Scientist: How does a nanobody grip a helical surface where small hydrophobic side chains lie among charged ones? It has to cover the nonpolar patches without stranding a charge away from water. The target here is a secreted protein, or possibly one domain of it.

The target sequence is: MIKSEGVAVSGTDEPDFSGLEGGEEQAAEDAVQEVVNWYNTQIIAERRAPVPDEERLEELKAGRQAALADQAQLVTADPQEAERIAVVYAARLRDLKES

The starting nanobody is: QVQLQESGGGLVQAGGSLRLSCTTSGFTDSLYDDSWFRQAPGEEREFVGAIIWLDGSTDYADSVKGRFTISRDNAKNTFYLQMNSLKTEDTAVYYCAKTLTLNPRNPNAPGTYWGQGTQVTVSS

Modelled complex:
Amino acid sequence: MIKSEGVAVSGTDEPDFSGLEGGEEQAAEDAVQEVVNWYNTQIIAERRAPVPDEERLEELKAGRQAALADQAQLVTADPQEAERIAVVYAARLRDLKES
Amino acid sequence: QVQLQESGGGLVQAGGSLRLSCTTSGFTDSLYDDSWFRQAPGEEREFVGAIIWLDGSTDYADSVKGRFTISRDNAKNTFYLQMNSLKTEDTAVYYCAKTLTLNPRNPNAPGTYWGQGTQVTVSS
């Protein structure tokens, strides 16, 4: 008896368990997206400031662009690359929030 | 505002050594890969080497492996390129860079900040 999310399987070798790869890719994608969200929030706040700091705004835009580029690379990343991206971006988010 | 400044360039005879420094300021995020590139007149900027933030590992262009070493001193906000056994083909303007994307070999990677460049000339 096999239910939900699990695959009802008559064999033990299901070659399309892309969820295992998707697990590491999804964790990396989530970590990068958190950094993108942080940048978006900061950019909005800076644009709404009484006197926006243009240099800070350009730095924020550059950081967001870099995060988006890394996010795009996840489509072709193997699990080791995805794990590395997840680790870096989790650490990056922590540093950005503390600074 | 972020800044990078190279120093240590100059004229040196083939077989000699030179150490370049890149002093940085204004980086509030410590998660950059630190890299060196070079550009000879009329050529594209080419990757020399990088030291990876994540684990401190180093990556070098084949043409410099075994001769060049990258290191960093985070307390001084400085990273270095030690160049040994210099050859005339190493003559170029050397640029330091900090890169946010996880592709430090690509000189066109978004989120890359560049120094002004320092000339290295290797005479025969």

Colleague: All the structures, and whether binding rises or falls, are computed predictions that no measurement has checked. Numbering runs sequentially along each chain and follows no antibody scheme. Of the binder's three loops, CDR1 starts against target Arg92 and Asp95, CDR2 against Val88 and Ala91, and CDR3 across a patch including Ala66, Asp70 and Ile85. Each step makes a replacement in the template, meaning the best design so far.

Scientist: In CDR3, Thr101 rests against target Ala66. What does Thr101Ser do?

Colleague: Predicted binding is about the same, so the template stays. Serine only grazes target Asp70, while Ala66 gains contact with binder Pro110 and loses it with Leu100. Threonine's methyl group appears dispensable.

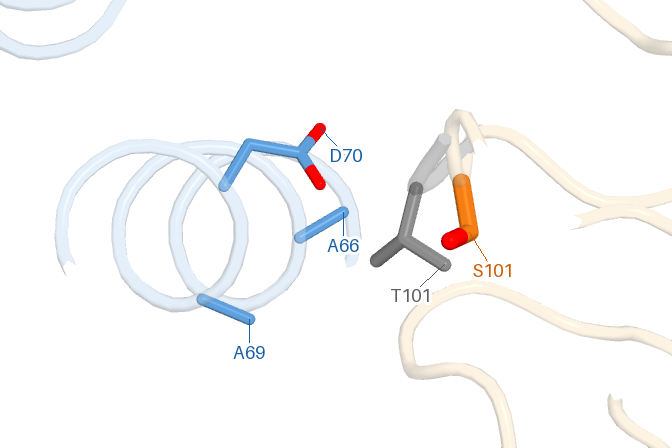
Thr101Ser, with the old side chain gray, the new one orange, and target Ala66, Ala69 and Asp70 blue. Here and below, any dashes link polar atoms that lie close in one sampled model; a bond that most other predictions lack is treated as absent in the text.

Scientist: And Thr101Ile, at that same contact with target Ala66?

Colleague: That is predicted to impair binding. The variant has no reliable placement on the target, so its contacts are unknown. Isoleucine trades the hydroxyl for extra hydrocarbon, which may be too bulky or too nonpolar here.

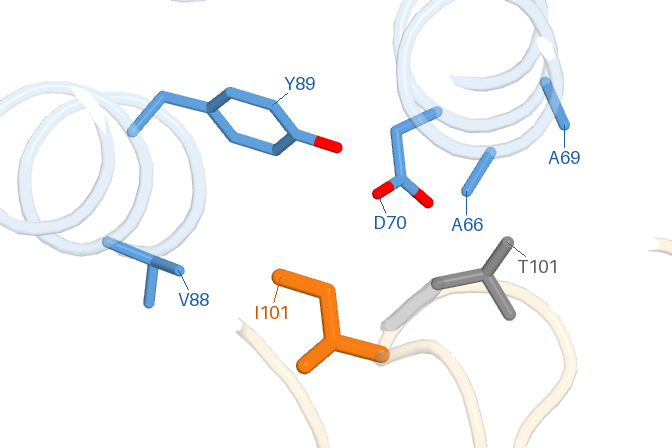
Thr101Ile laid onto the template's pose, near target Ala66, Ala69 and Asp70.

Scientist: Binder Leu100 also touches target Ala66, and its backbone hydrogen-bonds to Arg92. How does Leu100Tyr fare?

Colleague: The modelled interaction gets weaker, and the binder's position becomes uncertain. A rigid aromatic ring may fit poorly against this stretch of helix.

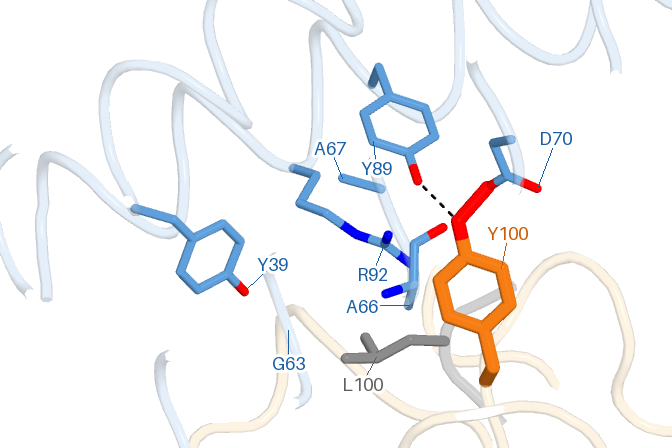
Leu100Tyr with target residues including Gly63, Ala66 and Arg92.

Scientist: Binder Leu102 lies against target Asp70, Ile85 and Val88, with a backbone hydrogen bond to Asp70. What about Leu102Lys?

Colleague: It brings a large predicted loss, with no trustworthy bound arrangement. Lysine could in principle pair with Asp70, but putting a charge beside the target's isoleucine and valine probably costs more than such a pair returns.

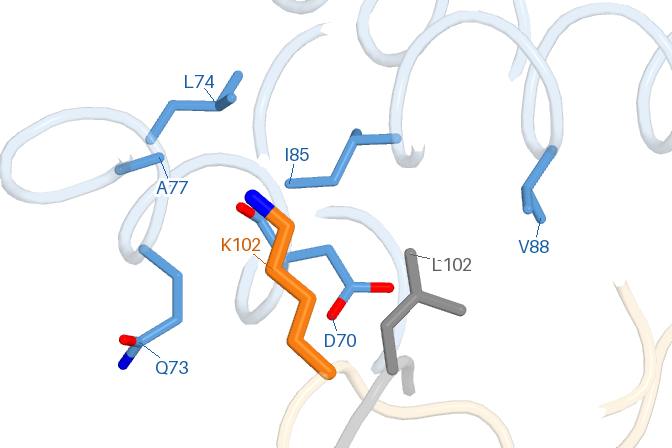
Leu102Lys overlaid on the template's pose, near target Asp70, Ile85 and Val88.

Scientist: Suppose the side chain facing those three target residues is removed, with Leu102Gly?

Colleague: Predicted binding is far weaker, again without a dependable structure. Glycine covers none of that surface and loosens the backbone. Together, the two replacements suggest that this spot needs hydrophobic bulk.

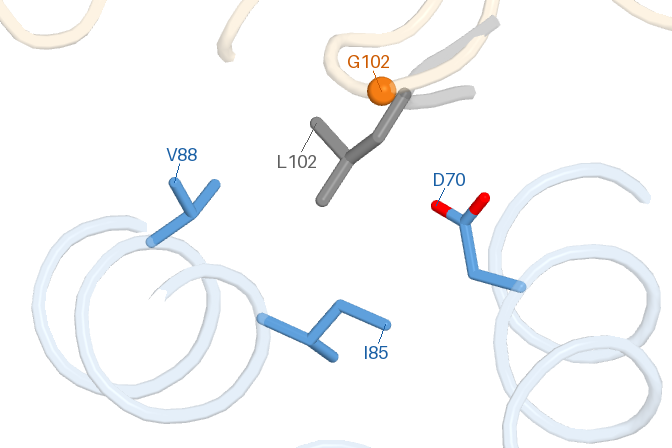
Leu102Gly laid onto the template's pose, with target Asp70, Ile85 and Val88.

Scientist: Back at binder Leu100, beside target Ala66 and Arg92, what follows from Leu100Glu?

Colleague: The predicted effect is strongly negative, and no contacts can be assigned with confidence. A carboxylate would plausibly lose water against a largely nonpolar patch, and target Asp70 may repel it.

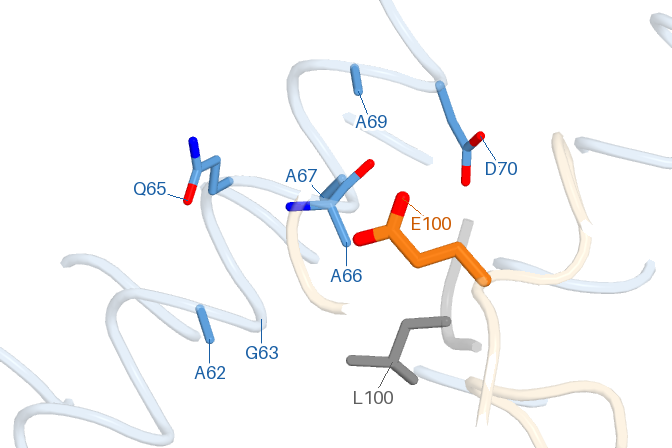
Leu100Glu overlaid on the template's pose, near target Gly63, Ala66 and Asp70.

Scientist: In CDR1, Asp29 only brushes target Asp95 and Leu96. What happens with Asp29Tyr?

Colleague: The modelled interaction gets much weaker, so the starting design remains the template. No clear binding geometry emerges to explain it, though the loop may lack room for a large ring.

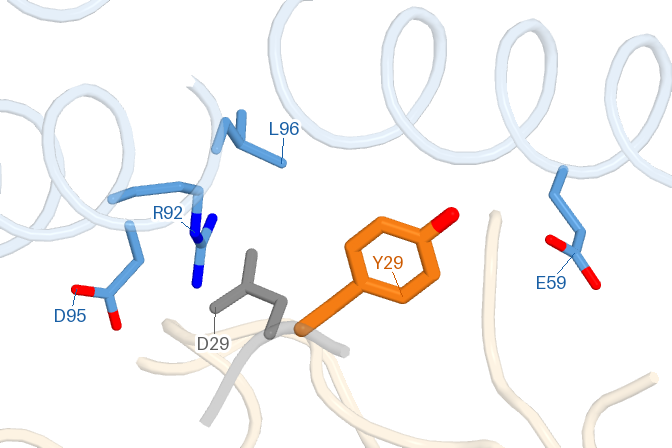
Asp29Tyr laid onto the template's pose, with target Glu59, Arg92, Asp95 and Leu96.

Scientist: What does Leu100Met do, given the leucine's contact with target Ala66 and backbone bond to Arg92?

Colleague: It is predicted to improve binding and enters the template. Methionine keeps the backbone bond and settles against target Gly63, while binder Thr28 gains a backbone hydrogen bond to target Glu59. Glycine leaves a shallow hollow on a helix, and a flexible, unbranched, nonpolar chain may reach it better than leucine, tyrosine or glutamate.

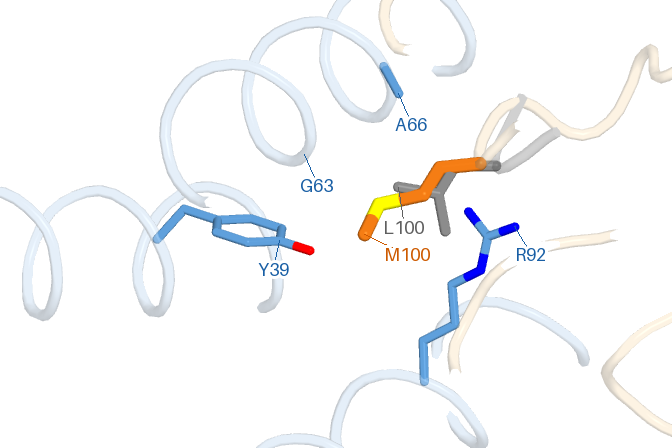
Leu100Met with target Tyr39, Gly63, Ala66 and Arg92.

Scientist: In this template, binder Leu31 touches target Asp95 and Leu96. Does Leu31Ile make a difference?

Colleague: There is a predicted gain, and it is carried forward. Isoleucine keeps both contacts and adds target Arg92. Binder Thr28 now also meets target Arg56, and binder Asp29 lies against target Leu96. Since the two side chains are isomers, shape is the likely cause: branching nearer the backbone may seat CDR1 more snugly.

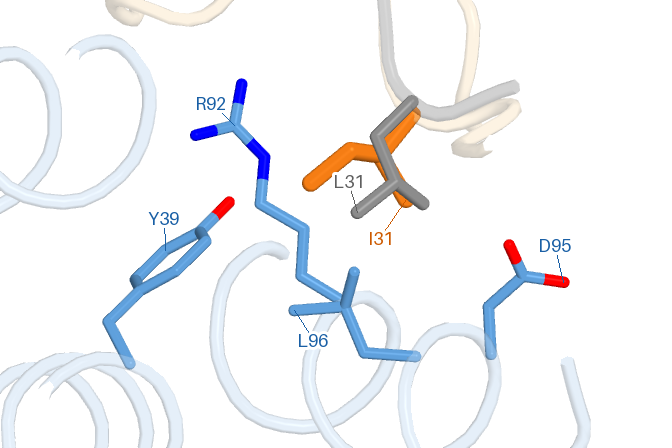
Leu31Ile with target Tyr39, Arg92, Asp95 and Leu96.

Scientist: Binder Thr101 still sits on target Ala66. How about Thr101Asn?

Colleague: That is predicted to impair binding severely. Asparagine makes only glancing contact with target Asp70 and Arg92. Polarity alone seems insufficient, and the longer amide may not fit where a small hydroxyl does.

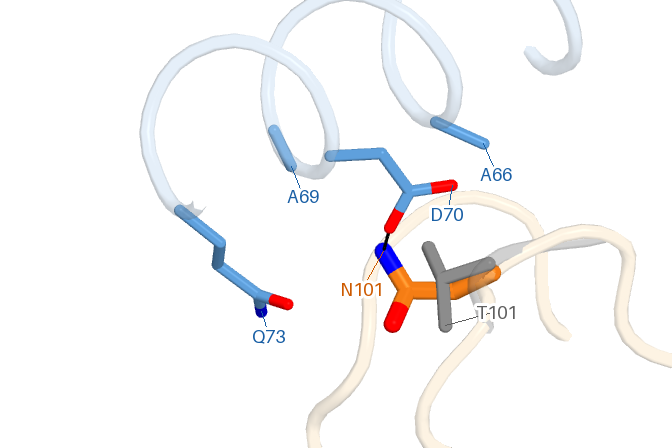
Thr101Asn with target Ala66, Ala69, Asp70 and Gln73.

Scientist: Binder Asp29 now forms a salt bridge with target Arg56 and touches Leu96. Its backbone hydrogen-bonds to target Glu59, whose negative charge lies near its own. What comes of Asp29Ser?

Colleague: Predicted binding is stronger, and the template takes the serine. Of those contacts it keeps only the backbone bond, but binder Thr28 gains a hydrogen bond to target Arg56, and binder Met100 reaches target Ala62. Relief from repulsion may outweigh the lost salt bridge, and serine removes the charge without tyrosine's bulk.

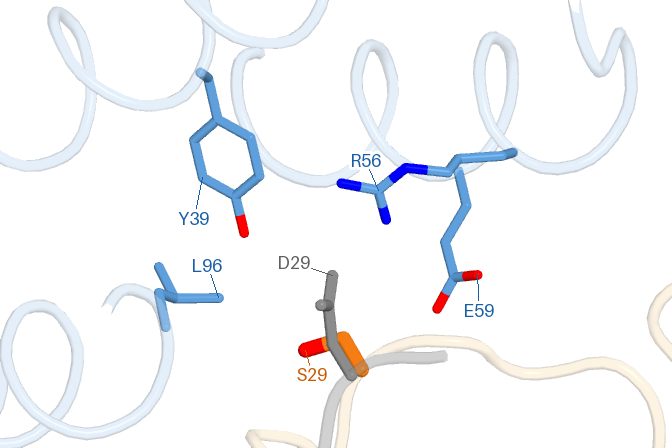
Asp29Ser with target Tyr39, Arg56, Glu59 and Leu96.

Scientist: What if Thr101Ala shortens the binder side chain on target Ala66?

Colleague: The predicted effect is negative. Alanine scarcely reaches target Arg92. Binder Met100 loses target Ala62, binder Pro110 loses target Ala69, and the backbone bond from binder Leu102 to target Asp70 disappears. Since serine is tolerated in the earlier template, a small hydroxyl-bearing residue may help hold CDR3 in shape.

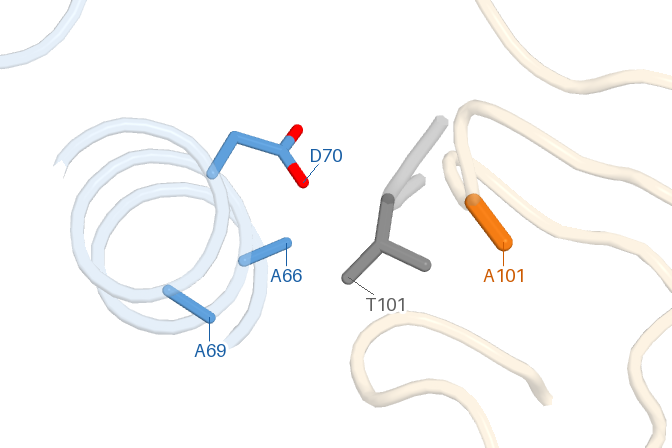
Thr101Ala with target Ala66, Ala69 and Asp70.

Scientist: In CDR2, Trp53 covers target Ala91, Arg92 and Asp95. Where does Trp53Val lead?

Colleague: To a large predicted loss. Valine makes no lasting target contact. Binder Pro110 picks up target Ala66, but binder Thr28 loses its hydrogen bond to target Arg56, and both Thr28 and Ser29 lose backbone bonds to target Glu59. The broad indole ring probably supplies packing that also keeps CDR1 in place.

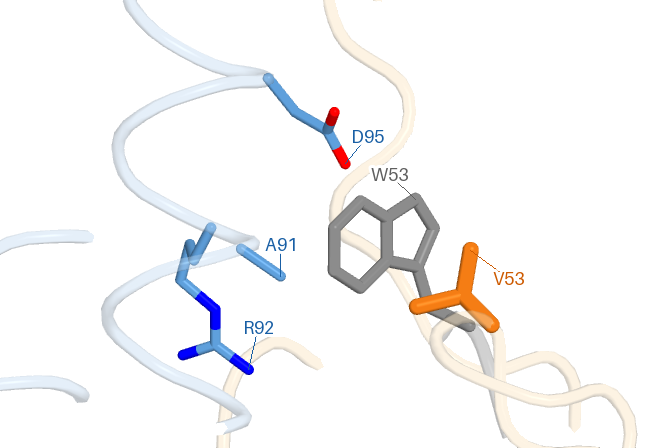
Trp53Val with target Ala91, Arg92 and Asp95.

Scientist: Its binder neighbor Ile52 has no persistent contact with the target. What does Ile52Phe change?

Colleague: Predicted binding is essentially unchanged, and the template keeps isoleucine. Phenylalanine finds no stable contact either, which probably explains the tolerance, although binder Met100 loses touch with target Ala62.

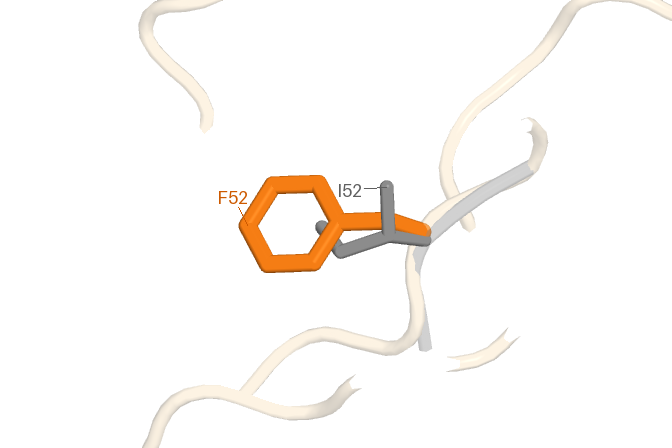
Ile52Phe, with no target residue close enough to be drawn.

Scientist: In CDR3, Pro110 rests on target Gln65 and Ala69. What is the effect of Pro110Ile?

Colleague: The modelled interaction gets far weaker. Isoleucine touches target Gln65 and Ala66, while binder Met100 loses target Ala62 and binder Leu102 loses its backbone bond to target Asp70. Proline's ring restricts the backbone, so it may brace the loop in a way that another hydrophobic residue cannot.

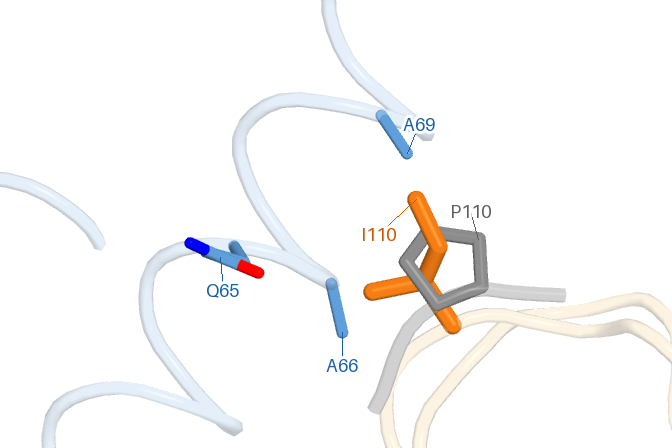
Pro110Ile with target Gln65, Ala66 and Ala69.

Scientist: Binder Tyr32 lies against target Glu59 and hydrogen-bonds to it. How does Tyr32Lys compare?

Colleague: Predicted binding is weaker. Lysine forms no salt bridge with Glu59 and merely skims target Arg92. CDR1 changes partners: Ser29 bonds to target Asp95, and Ile31 gains contact with target Ala91 and a backbone bond to Arg92. Meanwhile, binder Thr28, Ser29 and Ser30 lose their bonds to target Arg56, Glu59 and Asp95, respectively. The tyrosine seems to keep the loop aligned.

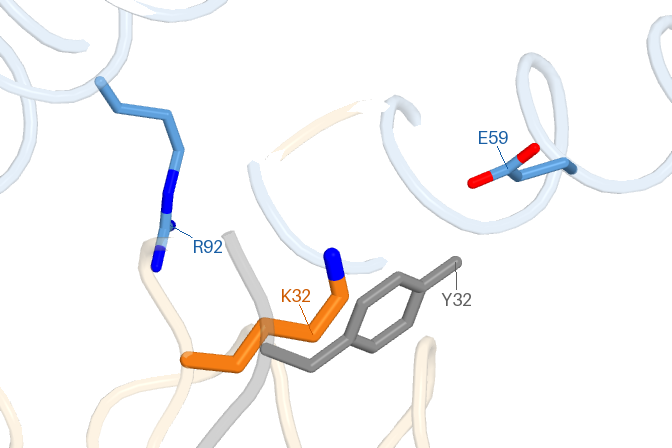
Tyr32Lys with target Glu59 and Arg92.

Scientist: Which design ranks highest overall?

Colleague: The one carrying Asp29Ser+Leu31Ile+Leu100Met. Its predicted binding is far stronger than the starting design's, and its interface is modelled with confidence.

Its sequence is: QVQLQESGGGLVQAGGSLRLSCTTSGFTSSIYDDSWFRQAPGEEREFVGAIIWLDGSTDYADSVKGRFTISRDNAKNTFYLQMNSLKTEDTAVYYCAKTMTLNPRNPNAPGTYWGQGTQVTVSS

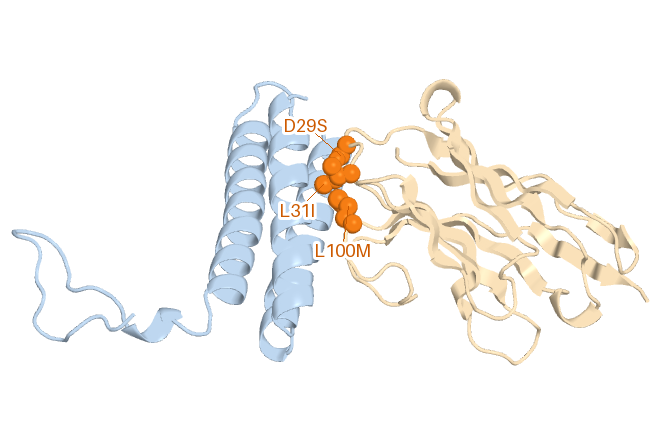
The whole final complex, with the target pale blue, the binder pale orange, and the side chains of Asp29Ser+Leu31Ile+Leu100Met as orange spheres.

Scientist: So what does this target want from a binder?

Colleague: The predictions favor well-fitted hydrophobic side chains on the binder: Trp53 over target Ala91, Arg92 and Asp95, Leu102 against target Ile85, Val88 and Tyr89, flexible Met100 on target Ala62 and Gly63, and Ile31 beside target Leu96. In CDR3 they also favor proline at 110 and threonine or serine at 101, probably to shape the loop. Near target Glu59, they prefer neutral hydrogen-bonding partners, with a small serine at binder position 29 and tyrosine at 32.

They disfavor lysine at binder positions 32 and 102, glutamate at 100, and tyrosine at 29 or 100. They also argue against cutting down Trp53 or Leu102, and against giving up either the small hydroxyl at 101 or the proline ring at 110.